Side-chain preferences of a nanobody against a RelE/ParE family toxin

A tyrosine on a short strand marked one side of the binding site on the target, a type II toxin-antitoxin system RelE/ParE family toxin from an Elusimicrobiota bacterium. All structures and binding outcomes described here were calculated, and none came from experiment. Residues were numbered sequentially along each chain, without an antibody numbering scheme.

Target sequence: MFKVIYYVSPRGENFVRDFILSLPEKVGSKVAEHIKYLSLTGPLAKPRYACYLGDKIFELRVSFAHYEPRVLYFFHARGIVLTHGFLKKTRAVPPEEIERAKRIKDGFQ

Starting nanobody sequence: QVQLVESGGGLVQAGGSLRLSCAASGFKVEDTIMYWYRQAPGKEREWVAAIIPDEDSTEYADSVKGRFTISRDNAKNTVYLQMNSLKPEDTAVYYCYVNFGEDYWGQGTQVTVSA

Predicted structure:
């Protein structure tokens, strides 16, 4: 079992929580359901729900009601650290989102 | 391009040991989750073990826990499955697997455990 950790910035910002709250209520609930799924499955999450993006960064995939939320994460100390979320508007995850997750990972203890 | 090549299978008596190898190319084994699966005749392919890209955390199917050990050698870009205390029910084709945008499987290596 893998603990899920929501990254909190030095200024107290919880990007994933804020992302979920920014979504329509049902869409946000779906993201929360997928985060729970990820905590239960960890590395065994099925490819439809999780994908490796390179540089030790993974994406949690959600599709619901024409929204495609994505939450990026990495593994740390037998835990899963969720970095931030965004709505995917293109076929590929934008490189700047991967870079943001890498910066959080590289600064994370 | 991603490639996975398994080796080390063979015939072994019950109680014996084998070490399987999975040589990878096109990516670094240390950067992602690497898996072993197996498929016995007439059965569905089943997960056996995984090694995670942080502090070499490992996970095992209940049927092999305590007997099998997954590990990796980053310099050789190779993942291993050390199989001890082998049983006839461990007889299967063993596959190395990675999800790197798509599913990538090796061709498999046969392990046969005789009574």
């Amino acid at each position: 079992m893998f603990k899920v950790i929501y990254y909190v910035s030095p200024r107290g910002e919880n990007f994933v929580r804020d992302f979920i709250l920014s979504l329509p209520e049902k869409v946000g609930s779906k993201v929360a359901e997928h985060i729970k799924y990820l905590s239960l499955t960890g590395p065994l999450a099925k490819p439809r729900y999780a994908c490796y993006l390179g540089d030790k960064i993974f994406e949690l995939r959600v599709s619901f009601a024409h929204y495609e939320p994505r939450v990026l994460y990495f593994f740390h100390a037998r835990g899963i650290v969720l970095t931030h979320g965004f709505l995917k508007k293109t076929r590929a995850v934008p490189p700047e989102e991967i870079e943001r997750a890498k910066r959080i990972k590289d600064g994370f203890q | 391009q991603v490639q996975l090549v398994e080796s080390g299978g063979g015939l072994v008596q019950a109680g014996g040991s084998l070490r399987l190898s999975c040589a990878a190319s096109g990516f670094k084994v240390e950067d992602t989750i690497m898996y072993w699966y197996r498929q016995a005749p007439g059965k569905e392919r089943e997960w056996v073990a995984a090694i995670i890209p942080d502090e070499d955390s490992t996970e095992y199917a209940d049927s092999v826990k305590g007997r099998f050990t997954i590990s990796r050698d980053n310099a050789k870009n190779t993942v291993y499955l050390q199989m001890n205390s082998l049983k006839p029910e461990d007889t299967a084709v063993y596959y190395c697997y990675v999800n790197f945008g798509e599913d990538y499987w090796g061709q498999g290596t046969q392990v046969t455990v005789s009574a």

In the starting model, that tyrosine, Y52, met binder residues D31 and T32 of CDR1 and F100 of CDR3. CDR1 and CDR2 also covered a hydrophobic patch formed by the target's F2, P43, F58 and F75, and CDR2 reached the loop carrying A77 and R78.

The first trial changed G to R at position 101 in CDR3, where the glycine had only grazed target C51 and Y52. Predicted binding was improved, and the change was kept. The arginine formed a backbone-to-backbone hydrogen bond with Y52, packed against L53 and bonded to its backbone, and used its own backbone to bond with target R61. Binder N99 also paired with the Y52 backbone, suggesting that CDR3 had settled along the strand.

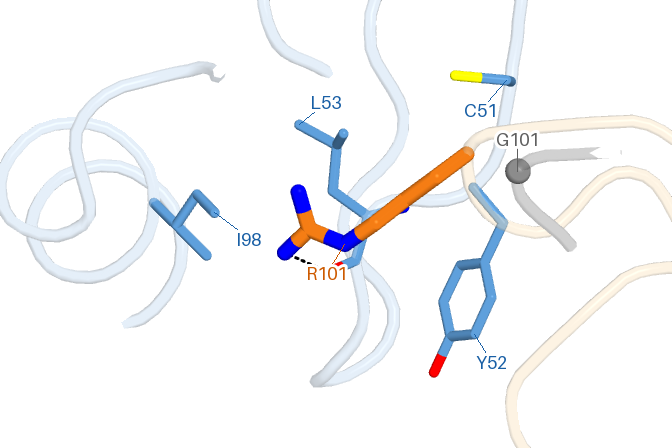
G to R at position 101 near target C51, Y52 and L53, with the old side chain gray, the new one orange and target residues blue. Only one of the repeated predictions is pictured each time, with dashes for its possible hydrogen bonds; the discussion ignores those that don't recur across predictions.

The second trial changed N to M at position 99. This CDR3 asparagine had rested on target C51 and hydrogen bonded to the backbones of A50 and Y52. The variant was a far poorer predicted binder than the best design so far, and could not be placed reliably. Methionine lacks the amide, so losing a polar anchor was a plausible cause.

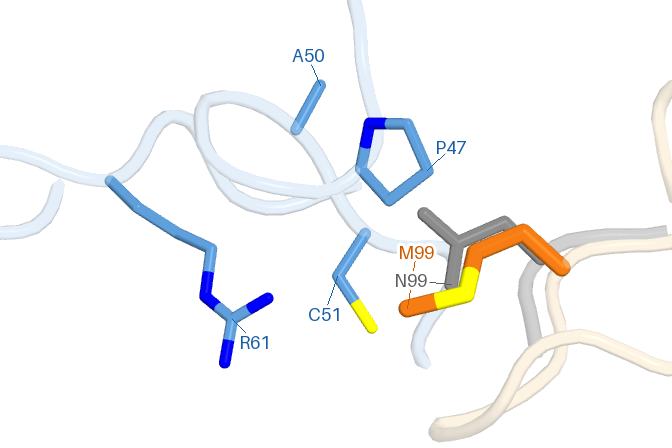
N to M at position 99, with target P47, A50, C51 and R61.

In CDR1, the third trial changed T to W at position 32, whose threonine lay against target Y52. The variant underperformed severely in silico, and its position on the target was uncertain. The indole was probably too large for the space beside the tyrosine.

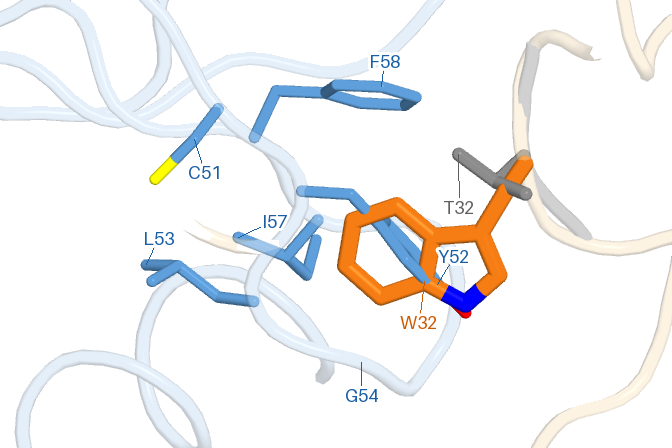
T to W at position 32, laid onto the earlier design's pose, near target Y52, L53 and F58.

The fourth trial changed P to L at position 53, replacing a CDR2 proline that sat on target F58 and F75. Predicted binding was sharply reduced, and no dependable complex emerged. Leucine remained hydrophobic but lacked the ring that may have held the loop in shape.

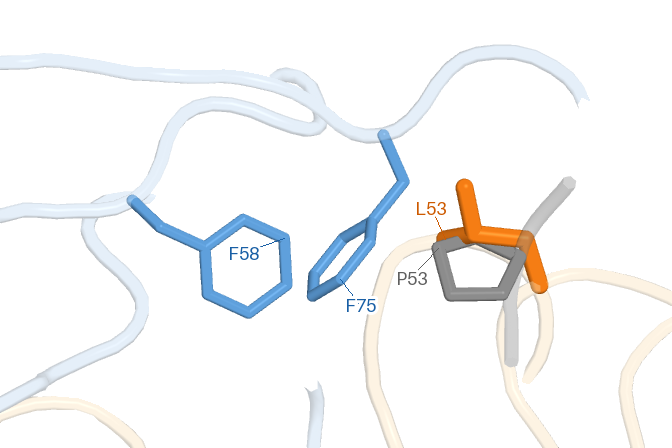
P to L at position 53, with target F58 and F75.

The fifth trial changed I to V at position 33, where the CDR1 isoleucine contacted target P43, F58 and F75. Predicted binding was essentially unchanged, and isoleucine was retained. Valine reached the same residues, so the extra carbon appeared dispensable.

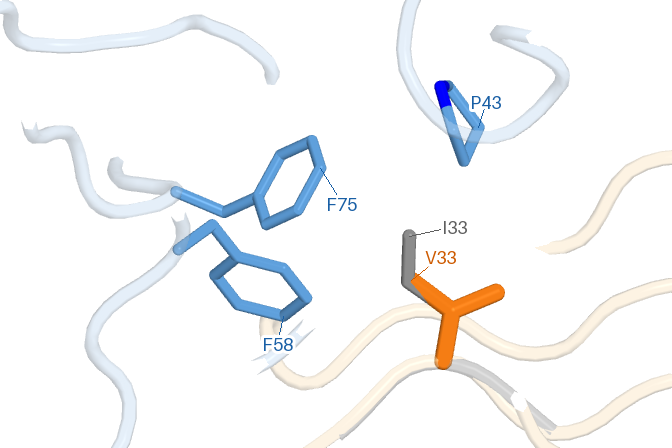
I to V at position 33, with target P43, F58 and F75.

The sixth trial changed D to E at position 103, a CDR3 aspartate that only just reached target P47. The variant was superior by the score and became the best design so far. Glutamate packed against the proline. Since the charge was the same, the added reach was the likely benefit.

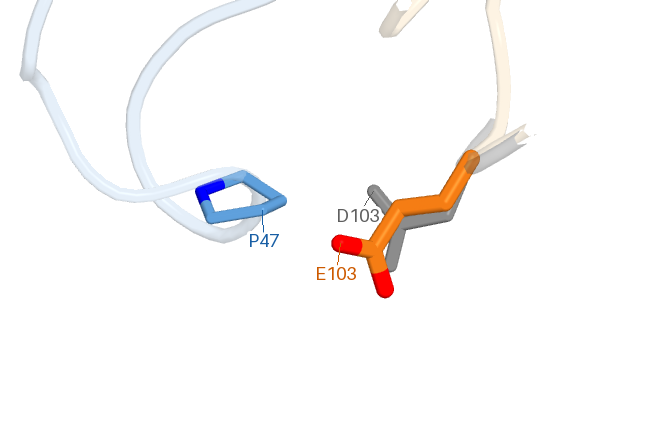
D to E at position 103, with target P47.

With E103 in place, the seventh trial again changed P to L at position 53, where proline still contacted target F58 and F75. The variant was a much poorer predicted binder. Leucine kept F75 but lost F58, while the neighbouring binder residue D54 lost its contacts with target F75, H76 and A77. This supported the idea that proline organised the loop.

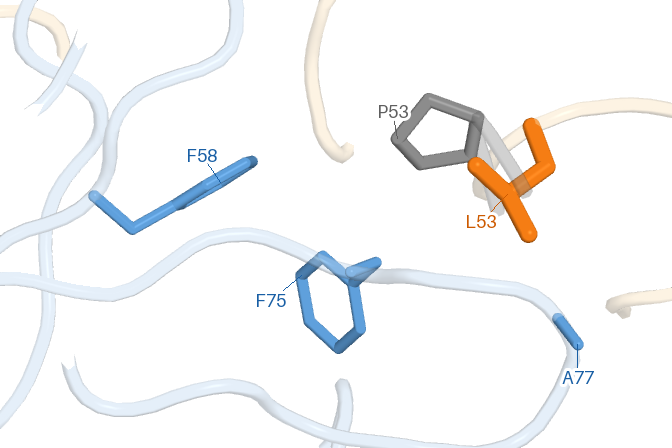
P to L at position 53, with target F58, F75 and A77.

The eighth trial changed T to R at position 32, replacing the threonine beside target Y52. Predicted binding was greatly reduced, with no trustworthy placement. Arginine and tryptophan differ in chemistry but share bulk, which pointed to limited room.

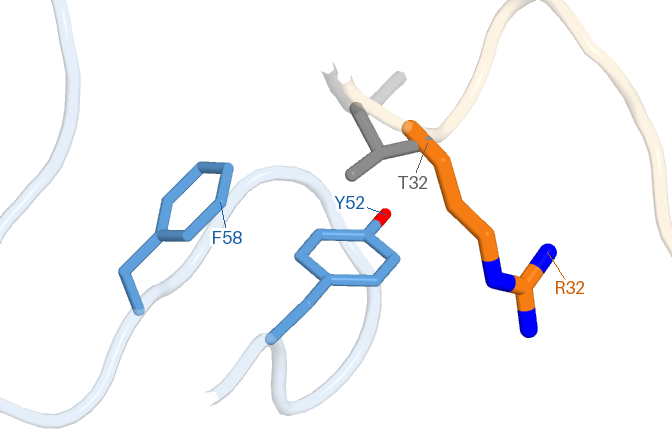
T to R at position 32, with target Y52 and F58.

The ninth trial changed D to R at position 54 in CDR2. The aspartate had touched target F75, H76 and A77 and hydrogen bonded to the backbones of A77 and R78. The variant was far inferior by the score. Arginine kept the A77 bond and packed on F2, F75, A77 and R78, but brought its positive charge close to that of R78. Repulsion probably outweighed the packing.

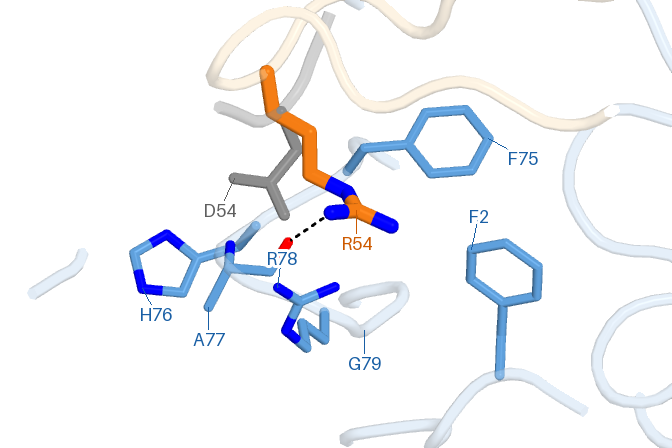
D to R at position 54, with target F2, F75, A77 and R78.

The tenth trial changed F to D at position 100, where the CDR3 phenylalanine spanned target Y52, L53 and G54. The variant underperformed in silico. Aspartate held only Y52, and binder P53 lost contact with target F75. Although polar contacts appeared elsewhere, a small charged group seemed a poor substitute for the broad ring.

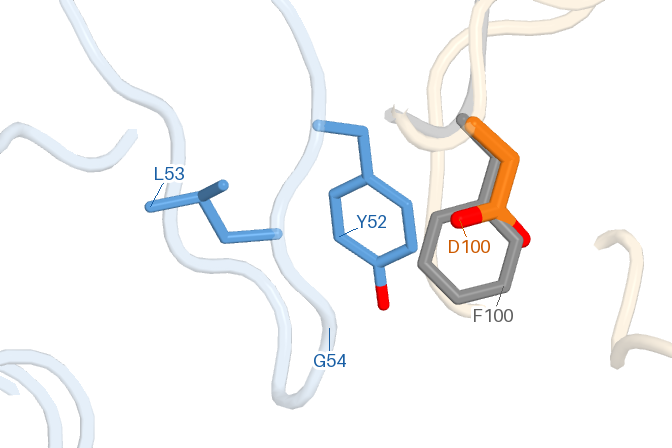
F to D at position 100, with target Y52, L53 and G54.

The eleventh trial changed R to G at position 101, restoring the starting residue in place of one bonded to target Y52, L53 and R61. Predicted binding was heavily reduced. Glycine lost those bonds and merely brushed C51, while contacts shifted in CDR1 and CDR2. Its flexibility may have discouraged pairing with the strand.

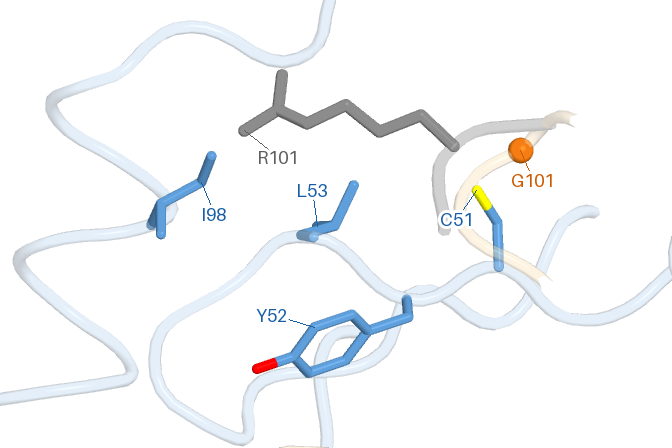
R to G at position 101, with target C51, Y52 and L53.

The twelfth trial changed R to Q at position 101, replacing the same arginine along target Y52 and L53. The two designs were about level by the score, and arginine stayed. Glutamine preserved the backbone pairing with Y52 but not the bonds to L53 and R61. That pairing therefore seemed more important than positive charge.

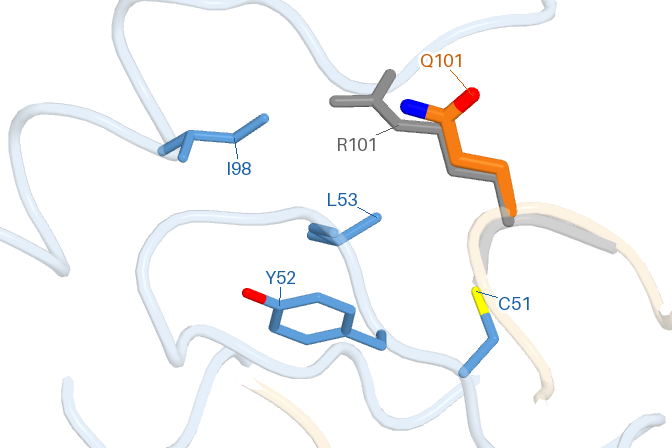
R to Q at position 101, with target C51, Y52 and L53.

The thirteenth trial changed S to I at position 57, a CDR2 serine in marginal contact with target R78. The variant outperformed the best design so far in silico and replaced it. Isoleucine packed against A77 and R78, and binder E59 formed a salt bridge with R78, although binder D54 lost some contact with this loop. The larger nonpolar group probably suited the alanine and the aliphatic stem of the arginine.

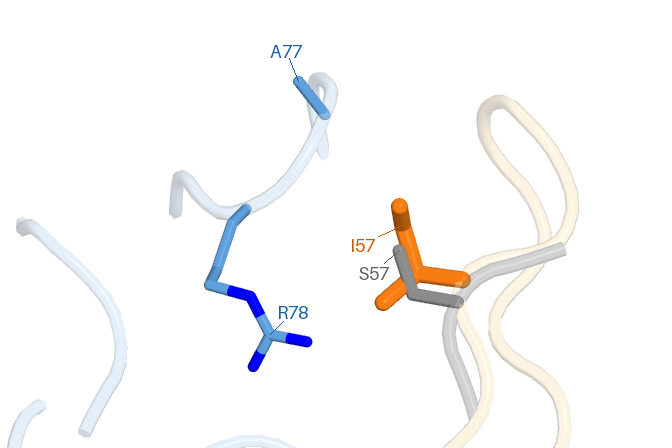
S to I at position 57, with target A77 and R78.

The fourteenth trial changed I to L at position 33, over target P43, F58 and F75. The variant was a poorer predicted binder. Leucine touched the same residues, so the contacts did not explain the loss. Branching at the beta carbon, shared by isoleucine and valine, may have mattered.

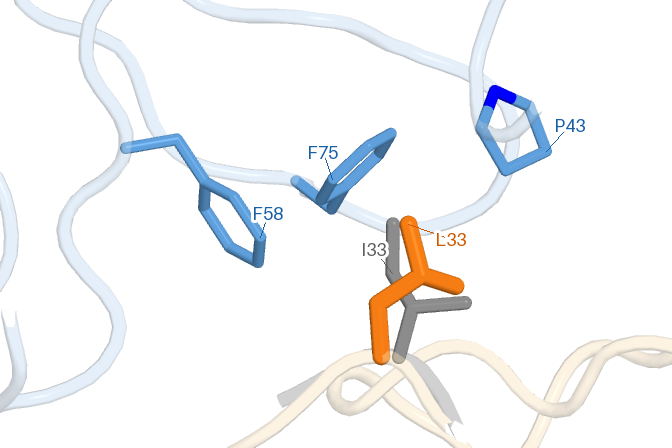
I to L at position 33, with target P43, F58 and F75.

The fifteenth trial changed I to F at position 33, replacing the same isoleucine on the hydrophobic patch. Predicted binding was drastically reduced, and the binder's placement was unresolved. The ring presumably crowded a space that suited compact, branched residues.

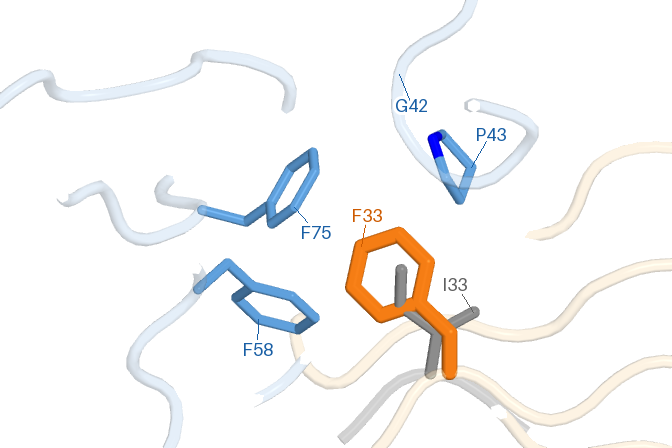
I to F at position 33, with target G42, P43, F58 and F75.

The sixteenth trial changed I to L at position 52, where the CDR2 isoleucine contacted target F2, P43 and F75. The variant was superior by the score and was adopted. Leucine had the same partners, and binder E55 lost contact with target A77, so the contacts left the gain unexplained. A subtly better fit was possible.

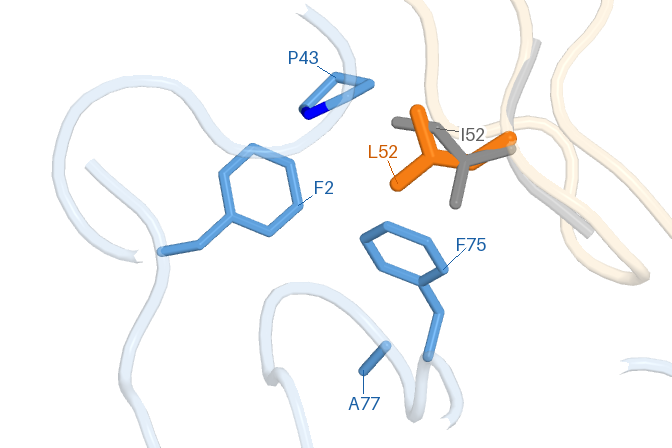
I to L at position 52, with target F2, P43 and F75.

This design was the best overall, a far better predicted binder than the start, with a confidently modelled interface. It carried I to L at position 52, S to I at position 57, G to R at position 101 and D to E at position 103.

Final nanobody sequence: QVQLVESGGGLVQAGGSLRLSCAASGFKVEDTIMYWYRQAPGKEREWVAAILPDEDITEYADSVKGRFTISRDNAKNTVYLQMNSLKPEDTAVYYCYVNFREEYWGQGTQVTVSA

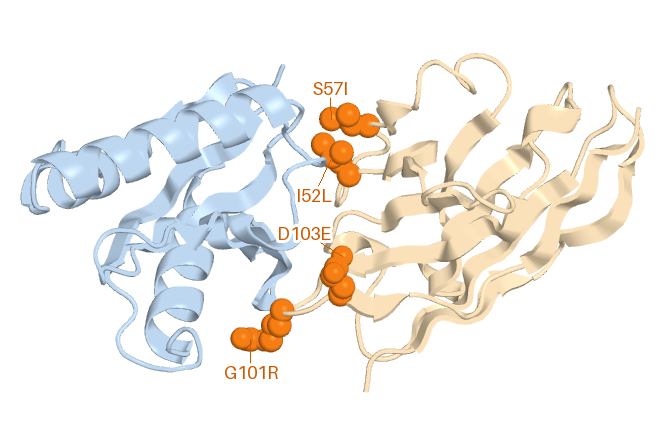
The final complex, with the target pale blue, the binder pale orange and side chains that differ from the start as orange spheres.

Along the target's Y52 strand, the predictions favored a CDR3 that paired backbone to backbone, with asparagine at binder position 99, phenylalanine at 100 and arginine or glutamine at 101. Threonine suited position 32 beside the tyrosine, and glutamate at 103 reached target P47. Over the hydrophobic patch they favored specific shapes: isoleucine or valine at 33, leucine at 52 and proline at 53. Near target A77 and R78 they favored isoleucine at 57 and retention of aspartate at 54, which in the final model formed a salt bridge with target K56. Binder D31, Y35, W47 and E59 contacted target K56, P43, L44 and R78, respectively, but were never varied. The residues to avoid, according to the predictions, were bulky ones at 32, leucine or phenylalanine at 33, leucine at 53, arginine at 54, methionine at 99, aspartate at 100 and glycine at 101.